User: The target is a DUF1905 domain-containing protein: MPFHATLVRRPGPGGWVFAPVPGSHAPEVAGPFGRVPVTATVDGHTWATSVWRDREAGWLLPVPARVRRGKDDGDTVIAEVAVDPGRL

The starting antibody Fv, numbered sequentially along each chain, is: VH: QVQLVQSGAEVKKPGASVKVSCKASGYTSDEDDINWMRQAPGQGLEWMGWINIEFGFIKYADKFQGRVTFTLDTSISTAYMELSRLRSDDTAVYYCARINFLSIKENYWGQGTLVTVSS VL: DVVMTQSPLSLPVTLGQPASISCRSSQSLVASPYLNFLHWYLQKPGQSPQLLIYKYSNRASGVPDRFSGSGSGTDFTLKISRVEAEDVGVYYCMQNLYDPFTFGQGTKLEIK

The two are predicted to dock like this:
């Protein structure tokens, strides 16, 4: 089930960007250290990654530069995540 | 093919710090974590923590909290582990490993770095 | 910390004979929906550890089928159906469900 997300750049020198994942589209249970393996699709690009449960910010999907195609903080993407049972 | 090359052996005095580098070459996954382990002479393996490459999250094992720092320099594909306030029981071979801690299937280890702490 | 207890700690074996190594954890290594947080490593003399078995029963790439893993919950076993000279080294079980990740003490396999 796809959802819209506004990209957020993490503070600091790493340059990491994430898409917030709404609770209705997130895994039901967090894994060790809040990490869950997923197959993600962002703007039609599909790849294997993880979502991370942050106590303050909720569920976070890292969106690497190769996927963003120049989109950055404040830009909107269409995203979908599915738990990858083969990597549990 | 993935290779991890660590910096060379070091001899340190108690109270000093050491910084071990771990440089990756070949194809690597964004999803990997850099794990750090150590092995004292004639002893087993001890996990020190991990740093996630894709998102920069870090976990230090509680035993090392406050003495260890993990950093990344992605421009040169290099991870670093710095251990401060060294004491003689920190003498060990230190390993880096690229392992996603959930899947664990992909497992690439550096050659190890001997750190000797002696007065 | 989860304590991983291996038995035996020293394992002399005749070439061609079977070998078996036990690993017991102080806590269950099953947590729904995440299962099978027990792994086996081999450290050959003078080398870094290498993954042998992951998620208690899956052989890592390139690992011969004479190696097998079994068990569940707190009790796990690594078996070698026919020991070869290249199998010499120290075998470690490892858990990564609980913080900190912990290894067993190691089992030194030698050819007698």

Advisor: All structures and outcomes here are predictions, and none rests on a measurement.

User: The first variant has N to I at VH position 52 and F to I at VH position 57. Both original residues touch target W52, and F57 also meets target R10. Does the binder become less sticky?

Advisor: Yes, it is predicted to be less sticky. No reliable pose emerges, so contacts cannot show which mutation is responsible.

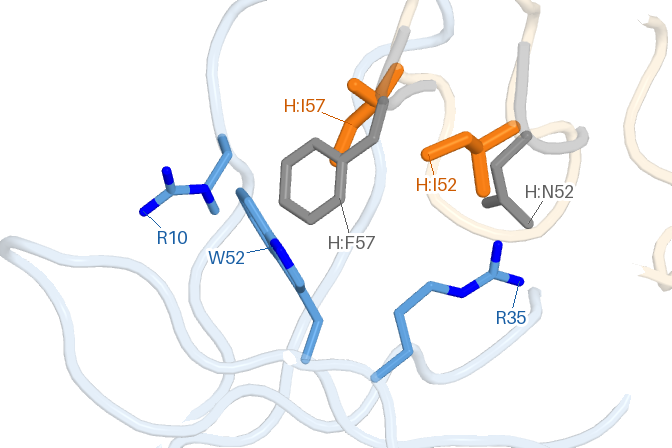
VH N to I at 52 and F to I at 57, with old side chains gray, new ones orange, and target R10, R35 and W52 blue. Only one of the repeated predictions is pictured each time, with dashes for its possible hydrogen bonds; the text goes by what most predictions agree on, which may be fewer bonds.

User: VH G56 only grazes target W16. Does G to K at position 56 weaken or strengthen binding?

Advisor: It greatly weakens predicted binding. The lysine cannot be placed with confidence, but this loop may need glycine's small size or backbone freedom.

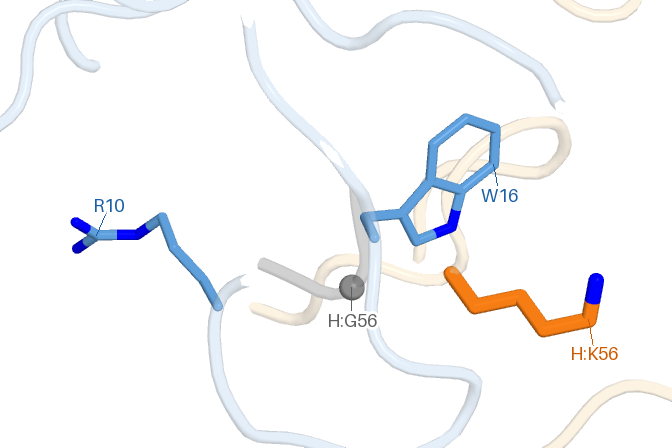
VH G to K at 56, near target R10 and W16.

User: Is F to W at VH position 57, which lies against target R10 and W52, bad news for binding?

Advisor: Yes, predicted binding suffers badly. The pose is uncertain, though the larger indole may not fit where a phenyl ring does.

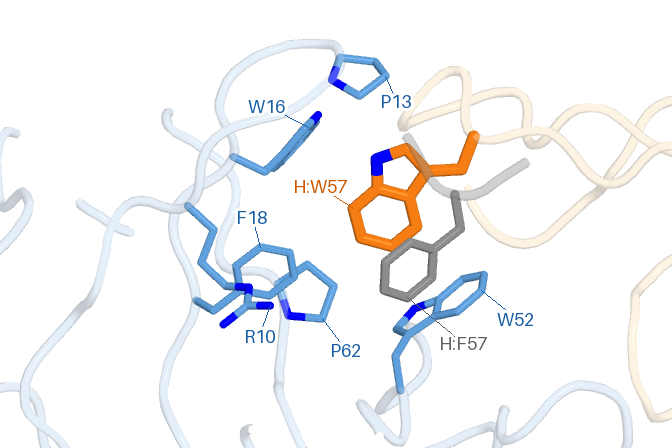
VH F to W at 57, with target R10, F18 and W52.

User: VH G56 brushes target W16, while VH L102 contacts target P32, R35, V36 and P37. Do G to T at position 56 and L to S at position 102 strengthen or weaken the complex?

Advisor: They weaken the modelled complex. In a shifted pose, T56 skims target P13 and W16, and S102 meets target P37 and R87. VH E54 loses its hydrogen bonds, and VH D30 its salt bridge to target R66. A stiffer loop or the missing leucine bulk could outweigh the packing gained elsewhere.

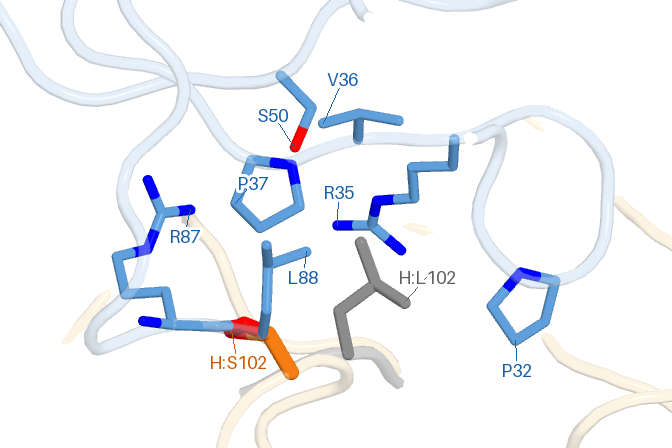
VH L to S at 102, with target P32, R35, V36, P37 and R87.

User: VH N52 rests on target W52, and VL Y34 on target G31 and L88. How do N to V at VH position 52 and Y to E at VL position 34 change affinity?

Advisor: They are expected to lower it. With no dependable pose, I can only suggest a cost from losing the small amide or trading an aromatic ring for a charge.

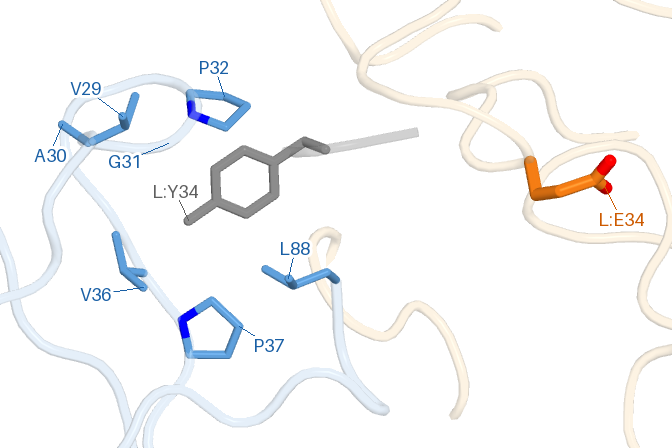
VL Y to E at 34, laid onto the earlier pose, with target G31, P32 and L88.

User: VH E54 hydrogen-bonds to target T49 and the W16 backbone, and touches P62. VH F101 contacts target P32, F33, R35 and W52. With E to M at position 54 and F to E at position 101, is the binder less sticky?

Advisor: Yes, far less sticky in the prediction, with no trustworthy pose. Putting a charge in place of a well-packed ring is a plausible cause, but the two effects are not separated.

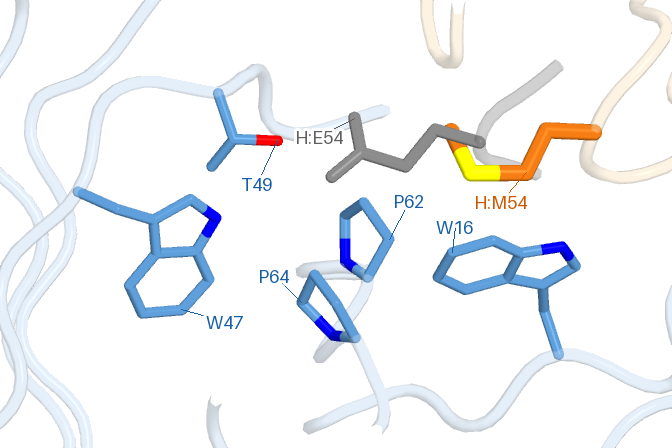
VH E to M at 54, with target W16, T49 and P62.

User: Take that same E54, along with VL S32, which has no stable contact. Do E to K at VH position 54 and S to Y at VL position 32 weaken or strengthen binding?

Advisor: They greatly strengthen predicted binding, and both carry forward in the best design so far. K54 lies against target W16, and Y32 reaches target L88. The pose shifts: VH W50 now hydrogen-bonds to the target P32 backbone and touches G34, while VH F57 gains target F18. VH D30 and E31 lose their salt bridges. Better aromatic packing may more than compensate, though neither mutation can take sole credit.

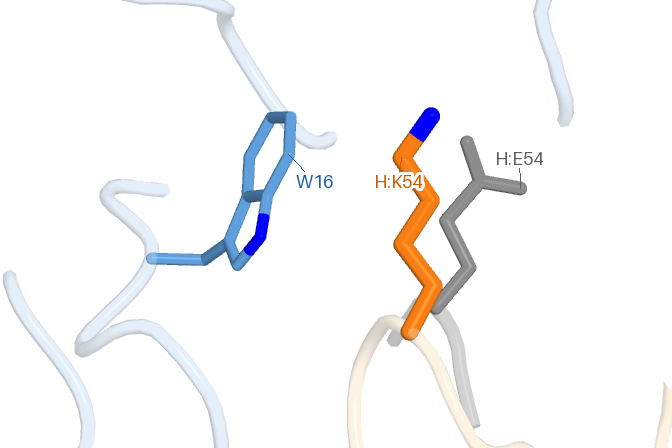
VH E to K at 54 beside target W16, with the old binder laid onto the new pose.

User: VH N52 still touches target W52, and VH F57 now meets target F18, W52 and L60. Are N to D at position 52 and F to L at position 57 bad news?

Advisor: Yes, computed binding drops sharply. D52 keeps target W52 and adds a salt bridge to target R35, but L57 retains only W52, and VH W50 loses its hydrogen bond. The new charge pair apparently cannot offset those losses.

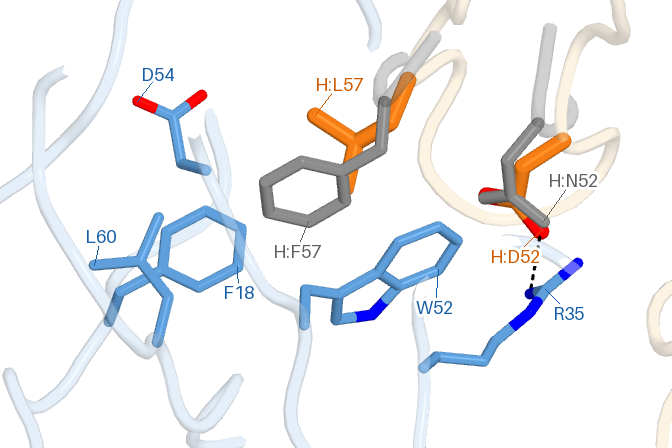
VH N to D at 52 and F to L at 57, with target F18, R35, W52 and L60.

User: VH F55 sits among target W16, F18, W52 and P62. Does F to Y at position 55, again with F to L at VH position 57, strengthen or weaken the complex?

Advisor: It weakens the predicted complex severely. Y55 loses target F18, L57 loses target L60, and the VH W50 hydrogen bond disappears. This hydrophobic patch may suit plain phenyl rings better than an added hydroxyl or a smaller side chain.

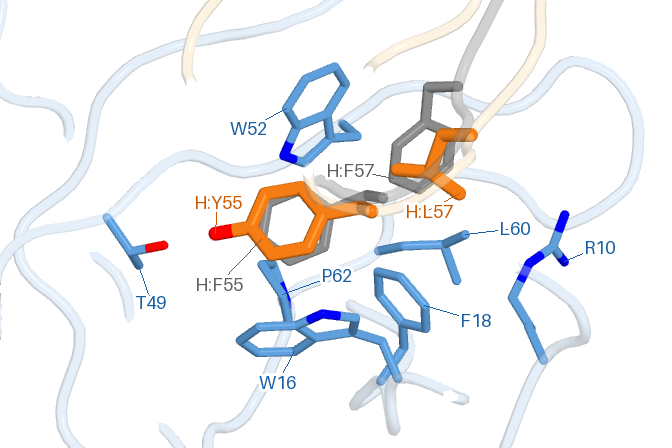
VH F to Y at 55 and F to L at 57, with target W16, F18, W52 and L60.

User: How does N to M at VH position 52, next to target W52, change affinity on its own?

Advisor: It lowers predicted affinity a great deal. Methionine still touches target W52, but VH W50 no longer does, suggesting that the longer side chain crowds its neighbour.

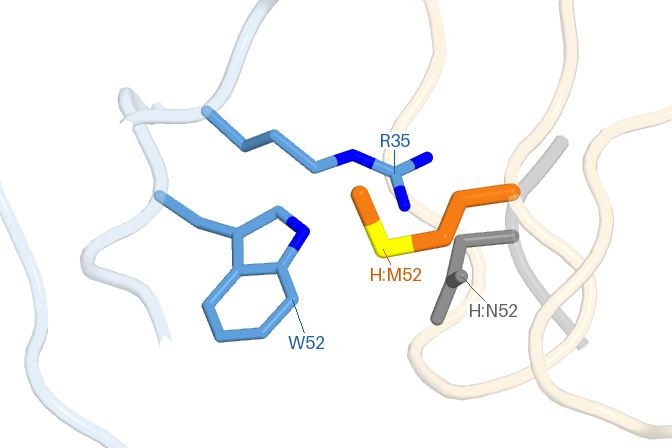
VH N to M at 52, with target R35 and W52.

User: VH W50 hydrogen-bonds to the target P32 backbone and contacts F33, G34 and W52. With W to F at position 50, does the binder become less sticky?

Advisor: Yes, it is modelled as less sticky. F50 keeps only target F33. Phenylalanine lacks the indole's NH donor and broad surface, which probably explains the decline.

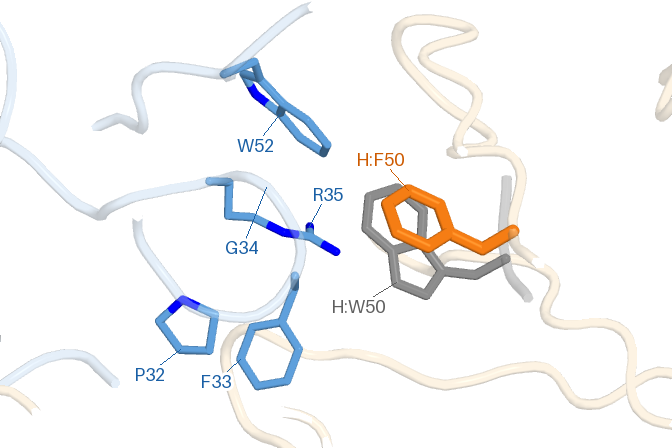
VH W to F at 50, with target P32, F33, G34 and W52.

User: VH F57 contacts target F18, W52 and L60, and VL D99 touches target P32. Do F to H at VH position 57 and D to M at VL position 99 weaken or strengthen binding?

Advisor: They weaken predicted binding greatly. H57 holds only target W52, and M99 moves to target F33. VH E31 regains its salt bridge to target R87, but VH W50 loses its hydrogen bond. Histidine may be too polar for this patch, although M99 could contribute.

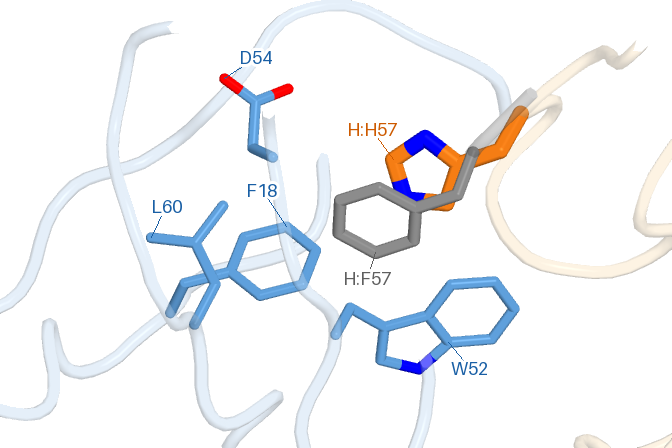
VH F to H at 57, with target F18, W52 and L60.

User: VL L97 makes only glancing contact with target P32. Is L to T at position 97 bad news?

Advisor: No, good news: predicted binding rises, and T97 joins the best design so far. It too only grazes P32. VH F101 gains target R35, and VL Y34 takes over target L88 from VL Y32. The direct contact does not explain the gain, so the smaller residue may let nearby loops settle.

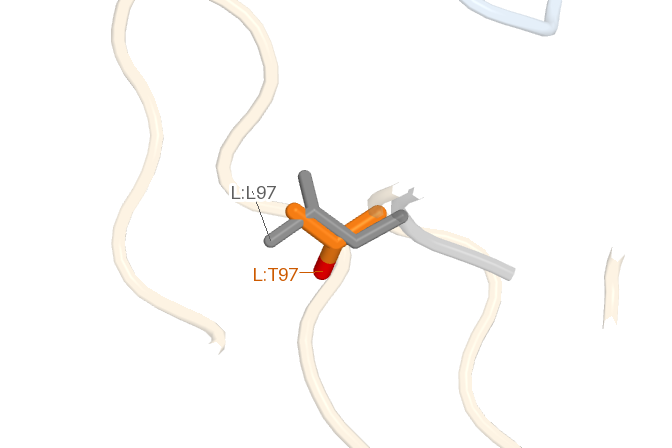
VL L to T at 97, with no target residue close enough to draw.

User: VH D33 forms a salt bridge with target R35, and VL Y32 now just brushes target V83. Do D to E at VH position 33 and Y to P at VL position 32 strengthen or weaken the complex?

Advisor: They weaken the computed complex. E33 keeps the bridge, while the proline makes no lasting contact. VH W50 loses its hydrogen bond, and VL D99 leaves target P32. Either the longer acid or the rigid proline might disturb the fit.

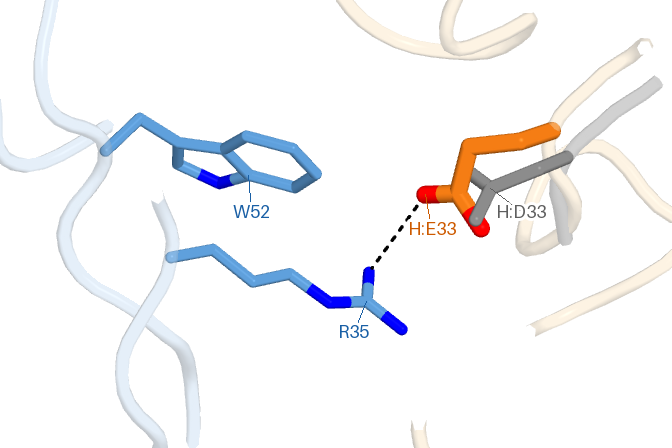
VH D to E at 33, with target R35 and W52.

User: VH K54 touches target W16, and VH L102 touches target R87. How do K to I at position 54 and L to E at position 102 change affinity?

Advisor: They are predicted to lower it steeply. I54 keeps W16 and E102 forms a salt bridge with R87, yet target P32 loses its VH W50 hydrogen bond and VL D99 contact. Stripping water from glutamate may cost more than the bridge returns, or branched isoleucine may strain its loop.

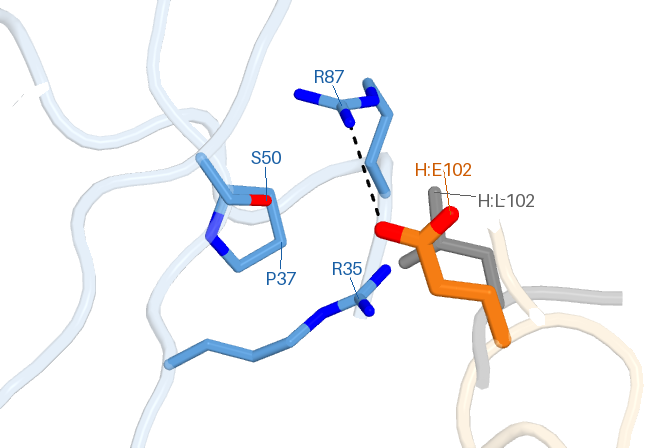
VH L to E at 102, with target R35, P37 and R87.

User: VH K54 rests on target W16, and VL L35 scarcely reaches target L88. With K to M at VH position 54 and L to V at VL position 35, is the binder less sticky?

Advisor: No, it is predicted to be stickier, and both mutations stay. M54 keeps W16, while V35 has no persistent contact. VH E31 recovers its bridge to target R87, and VH L102 and VL Y34 gain target P37. Flexible, uncharged methionine plausibly suits the tryptophan, though valine may help indirectly.

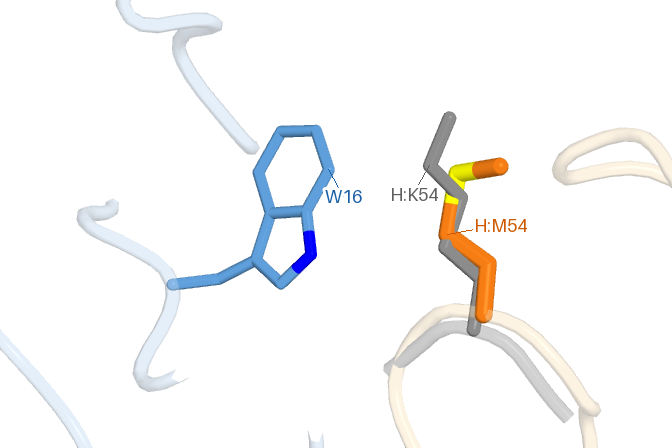
VH K to M at 54, beside target W16.

User: Which design is best overall?

Advisor: This one, with a confidently modelled interface and far stronger predicted binding than the start: VH: QVQLVQSGAEVKKPGASVKVSCKASGYTSDEDDINWMRQAPGQGLEWMGWINIMFGFIKYADKFQGRVTFTLDTSISTAYMELSRLRSDDTAVYYCARINFLSIKENYWGQGTLVTVSS VL: DVVMTQSPLSLPVTLGQPASISCRSSQSLVAYPYVNFLHWYLQKPGQSPQLLIYKYSNRASGVPDRFSGSGSGTDFTLKISRVEAEDVGVYYCMQNTYDPFTFGQGTKLEIK

It carries E to M at VH position 54 and, in VL, S to Y at position 32, L to V at position 35 and L to T at position 97.

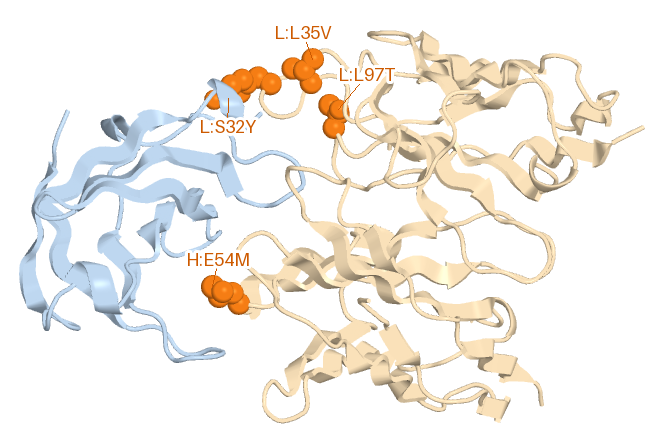
The final complex, with the target pale blue, the binder pale orange and side chains that differ from the start as orange spheres.

User: What does this target want from a binder?

Advisor: The predictions favor aromatic packing on two patches. Target W16, F18, W52, L60 and P62 take phenylalanines at VH 55 and 57, with methionine at VH 54 alongside. The target loop around P32 and F33 takes VH W50 and F101, plus VL Y34, F37 and F101. Tryptophan at VH 50 also supplies a backbone hydrogen bond that many weaker variants lose. VH D33 and E31 provide acids for target R35 and R87.

The predictions also favor keeping compact N52, flexible G56 and hydrophobic L102 in VH, and using threonine at VL 97. They argue against long side chains at VH 52 or 56, replacing the rings at VH 50 or 57, and adding salt bridges at the expense of packing. Preferences drawn only from paired mutations remain less certain.